Substitutions in a Minibinder Against a Cyanobacterial NUDIX Hydrolase

The target is a NUDIX hydrolase from Cyanobacteriota, possibly one domain of a larger protein. Its site consists mostly of loops and strands, and mixes hydrophobic side chains with serines, glycines and charged residues.

Target sequence: MAKITTLSIPQSAVIPYRIQDGKLEILLITSSGGKRWIIPKGMIEIFMKPHDSAAKEAWEEAGVVGEVSETPIGTYSYKKSGCTFLVEVFALRVDTVFHHWPEAKIRKREWLSYKQAIKRIEESDLKQILLEFPLHIMSV

The binder is a helical protein of 91 residues that starts as: MKKLTEEQIERRKQFKLYAKALANGFEEEGDYEMAEKAKKLLTYDVDDEAVDLFIDFMKKAQKASDEELKKLKKDFKKKVKKELKKYEKQQ

Backbone model:
């Protein structure tokens, strides 16, 4: 039934980044099952703007805080259990990396070069957002 | 219908979205019984317990591994059946 694709559940996410010795690095985390490398994302908290909710996810899942873009740099969708999720993606320039964070026991995190991050991500639409990522962070 | 707080109103909007999405998902997976039960719950003026059931499931399911999701879905289906019976008994 074609109408299934018109009903989507909103989520928000961030691409956490830093400039280290003039080079762009991206922080990725493992999924809760540990099998995939992903960006921090989750359901948008009620009464919270999408970018603020995504920054909160970055703290909870990846132990990082910083400055999050107010405008999304892209969107992608994915399916899980027949449900379609629509993810708004924001840029997070990381100011602080904490050694202890809420999900540290169930998440690995890794700073990667830009090229390595693109290779590590399996989701094709998210790869596309990453391919365009340098253009979005230069606009500020 | 009693007067709802702003939060209760927003959570009911989330419930309706999630219940519709899950009904469609169950139908796509061939679980027509659960699809119909989710749709039937949408016809009632549900309490916070039913609302919390759907919201909490969706939050856990969207982050769950495949193995965790199977267990979550099994528990969810059992609780949906129990919730629906609660409203059918009130008639």
């Amino acid at each position: 039934m074609a109408k299934i694709t018109t009903l989507s559940i909103p989520q928000s996410a961030v691409i956490p980044y830093r400039i280290q010795d003039g080079k762009l690095e991206i922080l990725l985390i493992t999924s809760s099952g540990g099998k995939r490398w992903i960006i921090p994302k989750g359901m948008i908290e009620i009464f919270m703007k999408p970018h603020d909710s995504a920054a909160k996810e970055a703290w909870e899942e990846a132990g990082v805080v910083g400055e999050v873009s107010e405008t999304p740099i892209g969107t992608y969708s994915y399916k899980k259990s027949g449900c379609t999720f629509l993810v708004e993606v924001f840029a997070l320039r990381v100011d602080t990396v904490f050694h202890h964070w809420p999900e540290a026991k169930i998440r690995k995190r890794e700073w990667l070069s830009y090229k390595q991050a693109i290779k590590r991500i399996e989701e094709s639409d998210l790869k596309q957002i990453l391919l365009e990522f340098p253009l979005h962070i230069m606009s500020v | 219908m009693k007067k709802l707080t702003e939060e209760q109103i927003e959570r009911r909007k989330q419930f309706k979205l999630y219940a519709k999405a899950l009904a469609n998902g169950f139908e796509e997976e061939g679980d027509y019984e659960m699809a119909e039960k989710a749709k039937k719950l949408l016809t009632y003026d549900v309490d916070d317990e039913a609302v919390d059931l759907f919201i909490d499931f969706m939050k856990k399911a969207q982050k769950a591994s495949d193995e965790e999701l199977k267990k979550l879905k099994k528990d969810f289906k059992k609780k949906v059946k129990k919730e629906l019976k609660k409203y059918e008994k009130q008639q």

All structures and outcomes here are computed predictions, untested by experiment. Each variant is made from the best design so far, called the parent sequence, and replaces it only if predicted to bind better. Substitutions always refer to the binder.

For the E6V+A21L variant, we expect much weaker binding than for the parent sequence. Originally, binder Glu6 rests against target Phe47, and binder Ala21 against target Ile9. The variant cannot be placed reliably on the target. Leucine may be too large for the alanine's space, but the two substitutions cannot be judged separately.

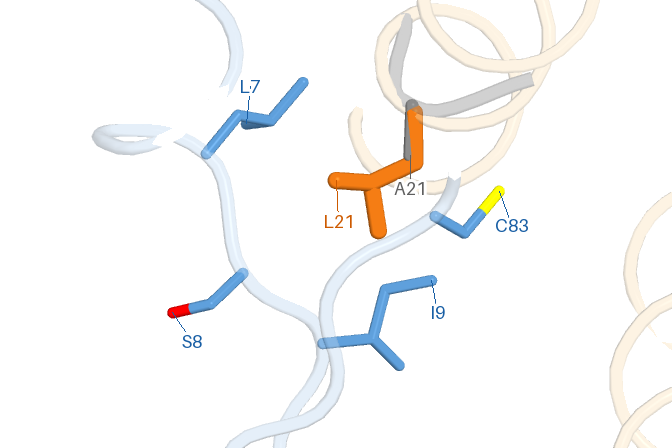
A21L overlaid on the parent's pose, with the old side chain gray, the new one orange, and target Leu7, Ser8, Ile9 and Cys83 blue. In every panel, a dashed line is a polar contact in that particular model; the discussion ignores those that don't recur across predictions.

The predicted affinity of E6I+E29Q trails far behind the parent's. Ile6 still meets target Phe47, and Gln29 lies against target Ser81, which the glutamate only grazed. Binder Glu7 shifts from target Ile46 to Phe47. These modest changes do not explain so large a loss.

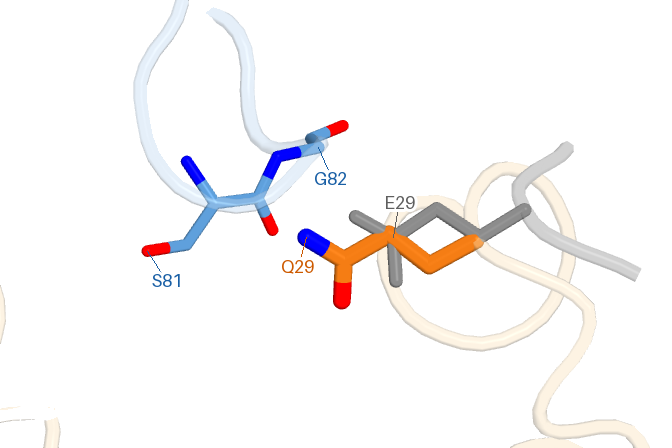
E29Q beside target Ser81 and Gly82.

Against this target, L17F+M58Q is modelled as a far worse binder than the parent, with no dependable bound arrangement. In the parent, Leu17 contacts target Leu7, while Met58 lies among target Ile9, Met43 and Phe85. A polar amide probably suits that hydrophobic cluster poorly, and the ring at position 17 may add crowding.

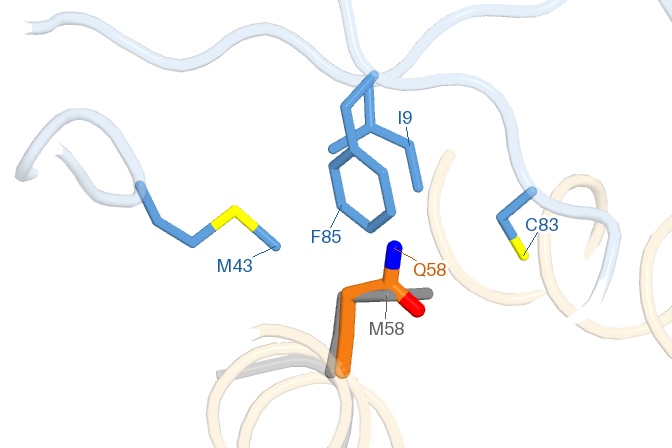
M58Q overlaid on the parent's pose, among target Ile9, Met43, Cys83 and Phe85.

Taken as a pair, G25A+S65D is predicted to favor binding. Both original residues only brush the target, whereas Ala25 settles against target Gly82 and Asp65 against target Gly33. Glycines leave their backbone accessible, so slightly larger partners may close small gaps; alanine also tends to stabilize helices. Both substitutions enter the parent sequence.

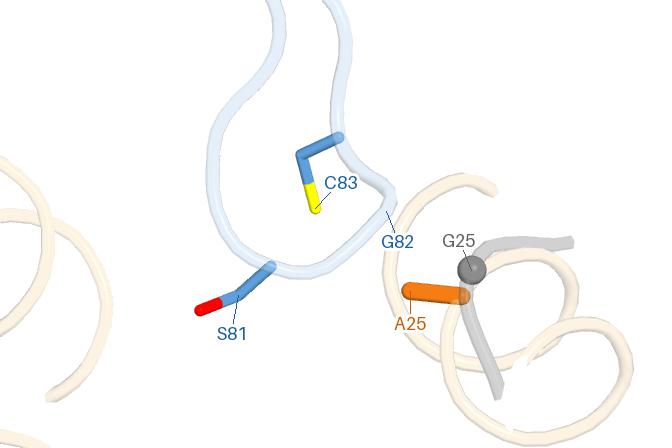
G25A beside target Ser81, Gly82 and Cys83.

The substitution set N24H+E28M is expected to underperform the new parent by a wide margin. Binder Asn24 only skims target Leu7, but Glu28 forms a salt bridge with target Lys79. Methionine cannot supply that charge, which may be why no convincing complex emerges.

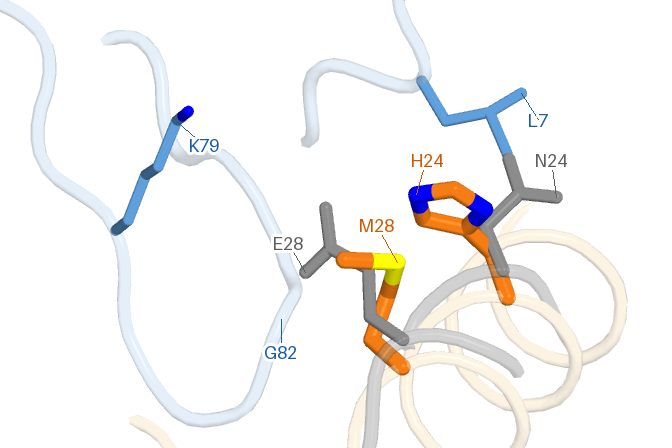
E28M and N24H with target Leu7, Lys79 and Gly82.

The L22F+A38I variant is a weaker predicted binder than the parent. Phe22 contacts target Cys83 more fully than leucine does, and binder Gln62 gains a hydrogen bond to the backbone of target Met43. Position 38, in the second helix, makes no lasting target contact in either form. The contacts leave the decline unexplained.

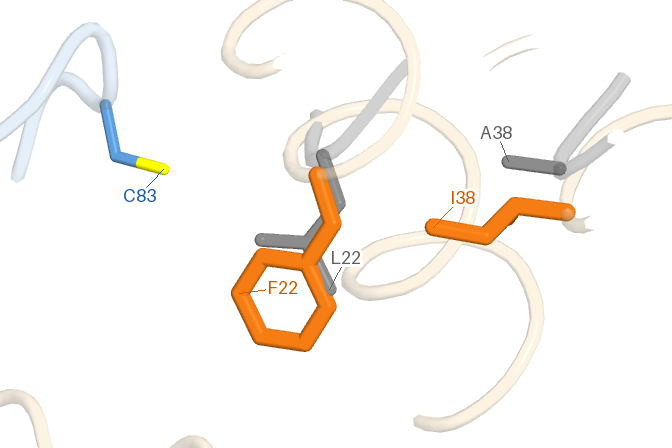
L22F and A38I with target Cys83.

For F57Y+K59N, we expect stronger binding than for the parent. Neither ring at position 57 steadily engages the target. Lys59 grazes target Met43 and Glu45, and Asn59 grazes only Met43. With no new contact to explain it, the benefit may lie within the binder itself. Both substitutions are carried forward.

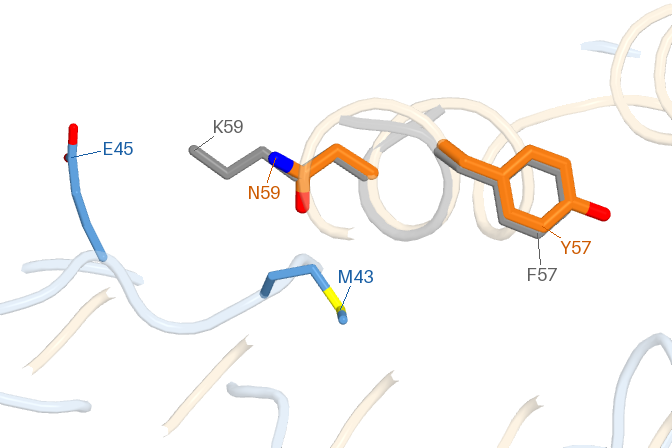
K59N and F57Y with target Met43 and Glu45.

The computed affinity of E10F+A21D falls far below the parent's, and the variant's position on the target is uncertain. In the parent, Glu10 lies across target Ile46 and Phe47, and Ala21 meets target Ile9. Burying an aspartate against isoleucine is probably costly, although the new ring may also contribute.

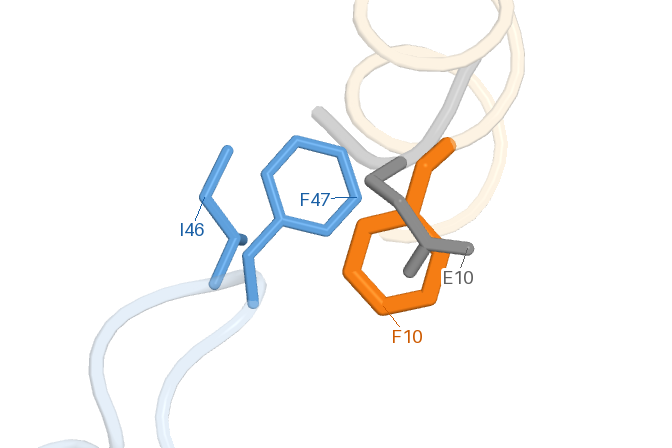
E10F overlaid on the parent's pose, near target Ile46 and Phe47.

Toward the target, E7F+E10H is predicted to be a worse binder than the parent. Both glutamates contact target Ile46 and Phe47. Phe7 keeps both partners, but His10 keeps only Ile46, and binder Tyr18 loses target Met43. Rings facing this hydrophobic patch may disturb how the first helix sits.

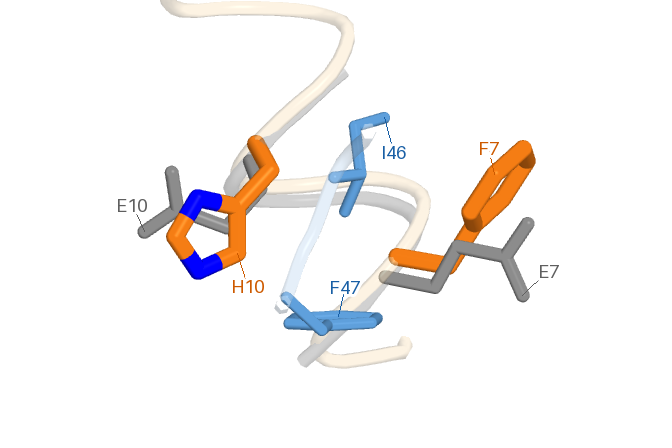
E7F and E10H beside target Ile46 and Phe47.

Taken together, L17Y+D65Y appears strongly to disfavor binding in the prediction, which yields no trustworthy placement. Leu17 had rested on target Leu7, and Asp65 on target Gly33. Either location may lack room for tyrosine.

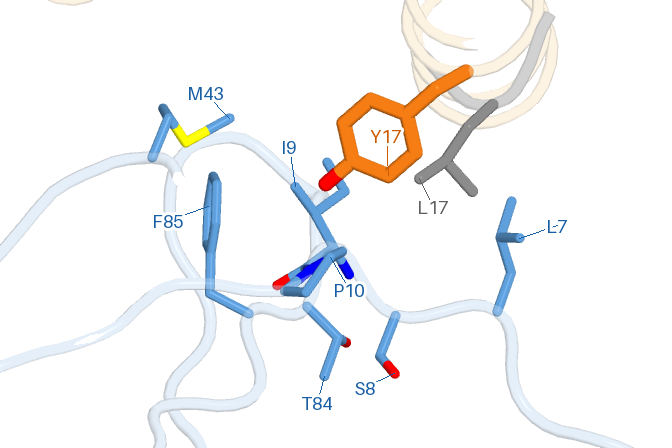
L17Y overlaid on the parent's pose, with target residues including Leu7, Ile9 and Pro10.

The set N24V+D65Y greatly underperforms the parent in predicted binding, again without a reliable complex. It replaces Asn24, marginally in touch with target Leu7, and Asp65, which lies against target Gly33. Tyr65 is shared with the previous variant and is therefore suspect, though neither variant isolates it.

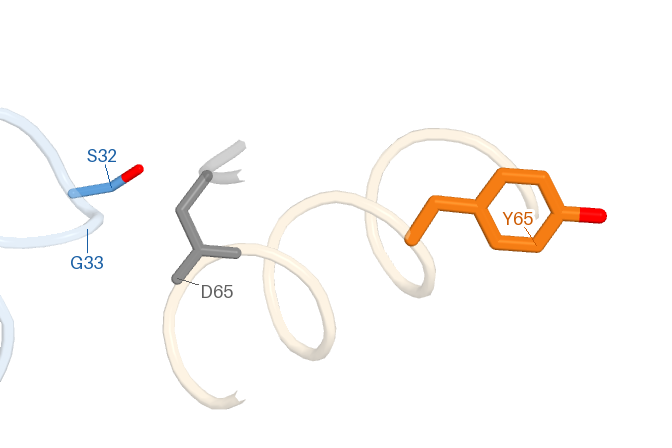
D65Y overlaid on the parent's pose, near target Ser32 and Gly33.

The E6Y+A64N variant is modelled as a weaker binder than the parent. Tyr6 makes fuller contact with target Phe47, and Asn64 retains the backbone hydrogen bond to target Lys80. Binder Asp65 and Glu68 even gain hydrogen bonds to target Gly33 and Ser32, respectively. Whatever the cost is, these contacts do not reveal it.

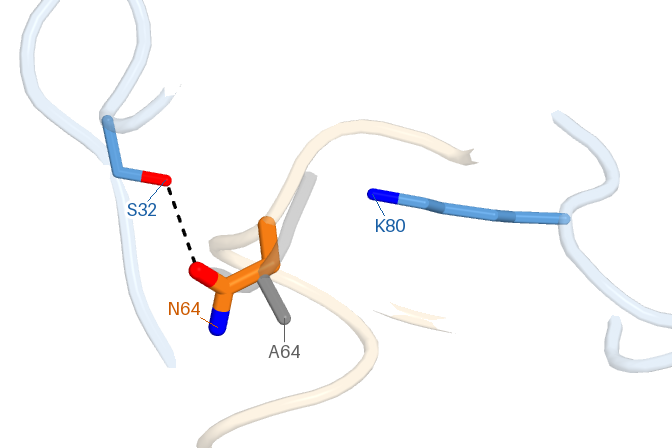
A64N with target Ser32 and Lys80.

For E7F+Y18D, we expect weaker binding than for the parent. Position 7 keeps its contacts with target Ile46 and Phe47. However, Asp18 scarcely reaches target Ile9 and Met43, which the tyrosine covered, and binder Gln14 loses target Ile46. A short, charged side chain is probably a poor replacement for a ring on this nonpolar surface.

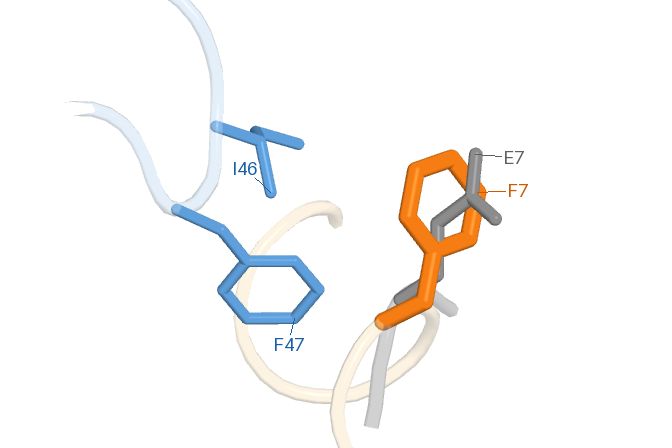
E7F beside target Ile46 and Phe47.

The affinity predicted for L17I+N24F is far lower than the parent's. Ile17 gives up target Leu7 for glancing contacts with target Ser8, Ile9 and Pro10, while Phe24 takes up target Thr5 and Leu7. Binder Tyr18 loses target Met43, and binder Glu28 loses its bridge to target Lys79. Such scattered changes suggest that the first helix has shifted.

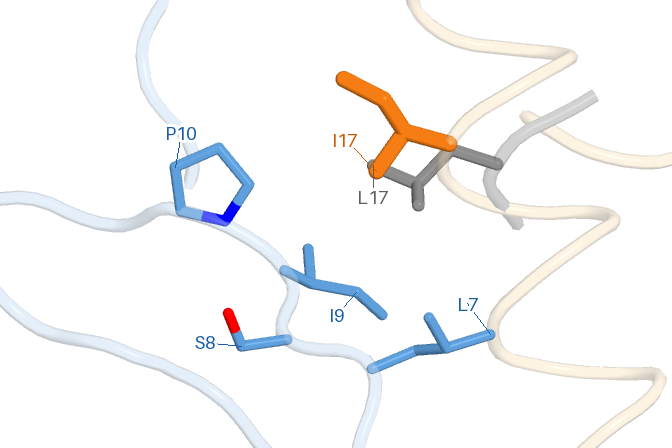
L17I with target Leu7, Ser8, Ile9 and Pro10.

Against this target, N59R+A64D is computed to be a worse binder than the parent. Arg59 gains packing with target Met43 and a salt bridge to target Glu45. The backbone hydrogen bond at position 64, however, moves from target Lys80 to Ser32, and binder Leu17 leaves target Leu7. That rearrangement may outweigh the new charge pair.

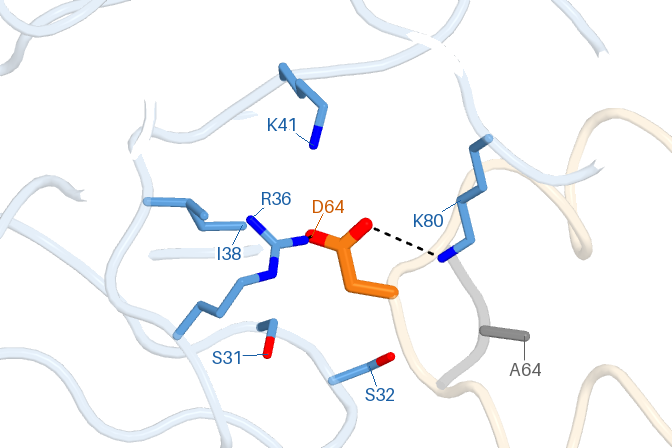
A64D, with the parent overlaid on the variant's pose, near target Ser31, Ser32, Lys41 and Lys80.

In combination, L22K+A25V is predicted to disfavor binding sharply. Lys22, like the leucine, hardly engages the target, while Val25 extends beyond target Gly82 to Cys83. Despite some added packing elsewhere, two salt bridges vanish: binder Glu28 with target Lys79, and binder Lys63 with target Glu57. The branched valine may wedge the surfaces out of register, though the lysine could also matter.

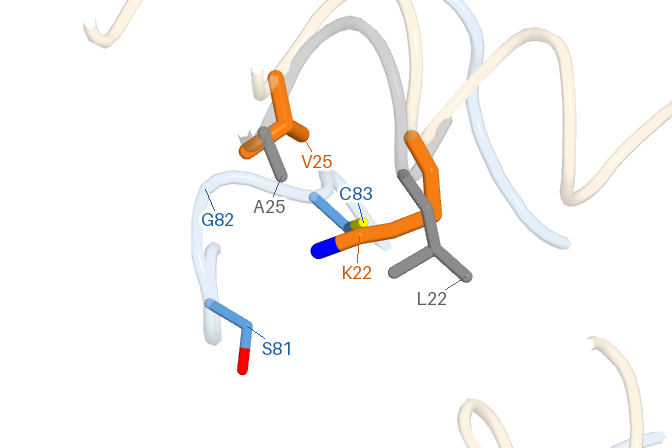
A25V and L22K beside target Ser81, Gly82 and Cys83.

The set A61V+Q62A outperforms the parent in predicted binding. Both positions keep their backbone hydrogen bonds to target Lys80, and Val61 now also packs against it. Ala62 gives up the glutamine's hydrogen bond to target Gln11 but still meets target Met43 and Phe85. Binder Leu22 and Met58 gain contact with target Cys83, and Asp65 bonds to the backbone of target Gly33. Redistributing bulk may let the third helix sit closer. This variant becomes the parent sequence.

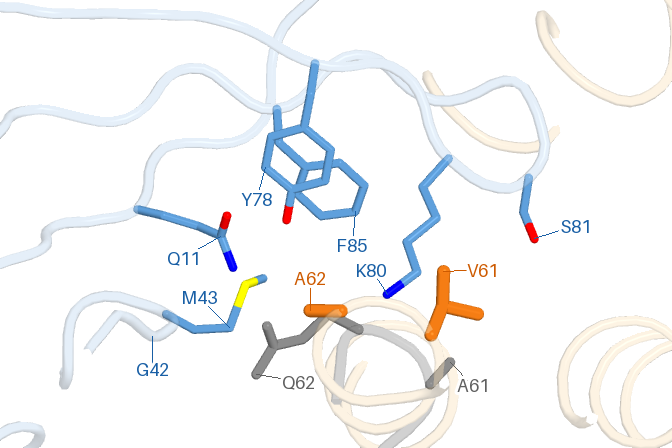
Q62A and A61V with target residues including Gln11, Met43, Lys80 and Phe85.

The A25G+D65S variant, which restores two starting residues, is a weaker predicted binder than the parent. Gly25 barely reaches target Gly82, and Ser65 lacks the aspartate's hydrogen bonds to target Ser31 and Gly33. Some packing appears elsewhere, but binder Met58 loses target Phe85 and binder Lys63 loses target Glu57. The reversal supports Ala25 and Asp65 as a pair.

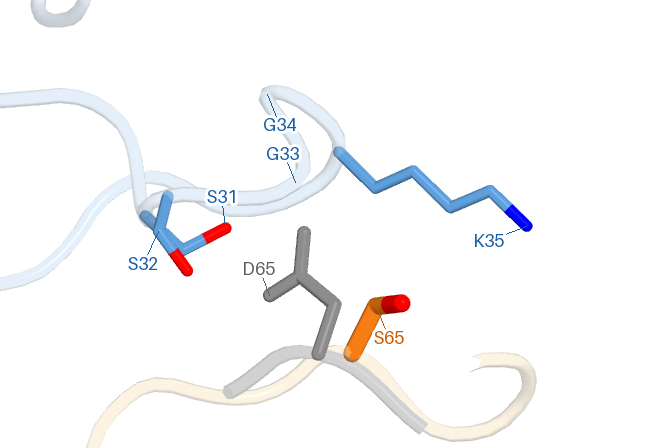
D65S beside the target loop from Ser31 to Lys35.

For L22Y+E27L, we expect weaker binding than for the parent. Tyr22 keeps the contact with target Cys83, and position 27 has no steady target partner before or after. Binder Leu17 gains target Ile9, but binder Glu7, Met58 and Val61 lose packing with target Ile46, Cys83 and Lys80, respectively. The larger ring may displace its neighbors.

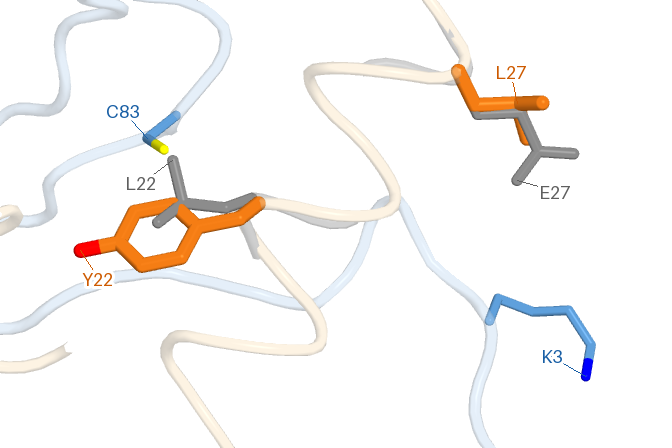
L22Y and E27L with target Lys3 and Cys83.

The best design overall carries G25A+F57Y+K59N+A61V+Q62A+S65D. It is predicted to bind far better than the starting design, with a confidently modelled interface.

Final sequence: MKKLTEEQIERRKQFKLYAKALANAFEEEGDYEMAEKAKKLLTYDVDDEAVDLFIDYMNKVAKADDEELKKLKKDFKKKVKKELKKYEKQQ

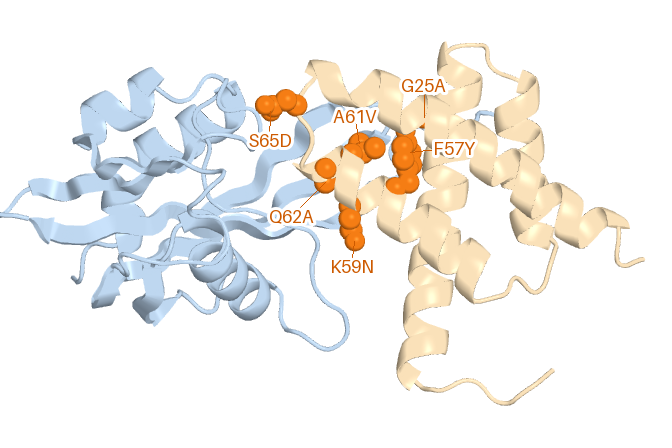
The final complex, with the target pale blue, the binder pale orange, and side chains that differ from the start as orange spheres.

The predictions favor an interface carried by the binder's first and third helices and the loop after the third. In the first helix, they favor Leu17, Tyr18 and a small Ala21 against target Leu7, Ile9 and Met43, with Leu22 and Ala25 against target Cys83 and Gly82. Binder Glu7 and Glu10 lie along the target's Ile46 and Phe47 patch, and an acidic residue at 28 pairs with target Lys79.

In the third helix and loop, they favor hydrophobic Met58 among target Ile9, Cys83 and Phe85, and compact Val61, Ala62 and Ala64, whose backbones bond to target Lys80. Binder Lys63 supplies a positive charge for target Glu57, Glu61 and Glu103, despite target Arg107 nearby. Binder Asp65 hydrogen-bonds to target Ser31 and Gly33, and binder Glu67 pairs with target Lys35.

Because substitutions come in pairs, the cautions remain inferences. The predictions argue against bulky replacements at binder positions 17, 21, 22, 25 and 65, against trading the packing at 18 or 58 for strongly polar groups, and against gaining a local contact at the expense of established salt bridges and backbone hydrogen bonds.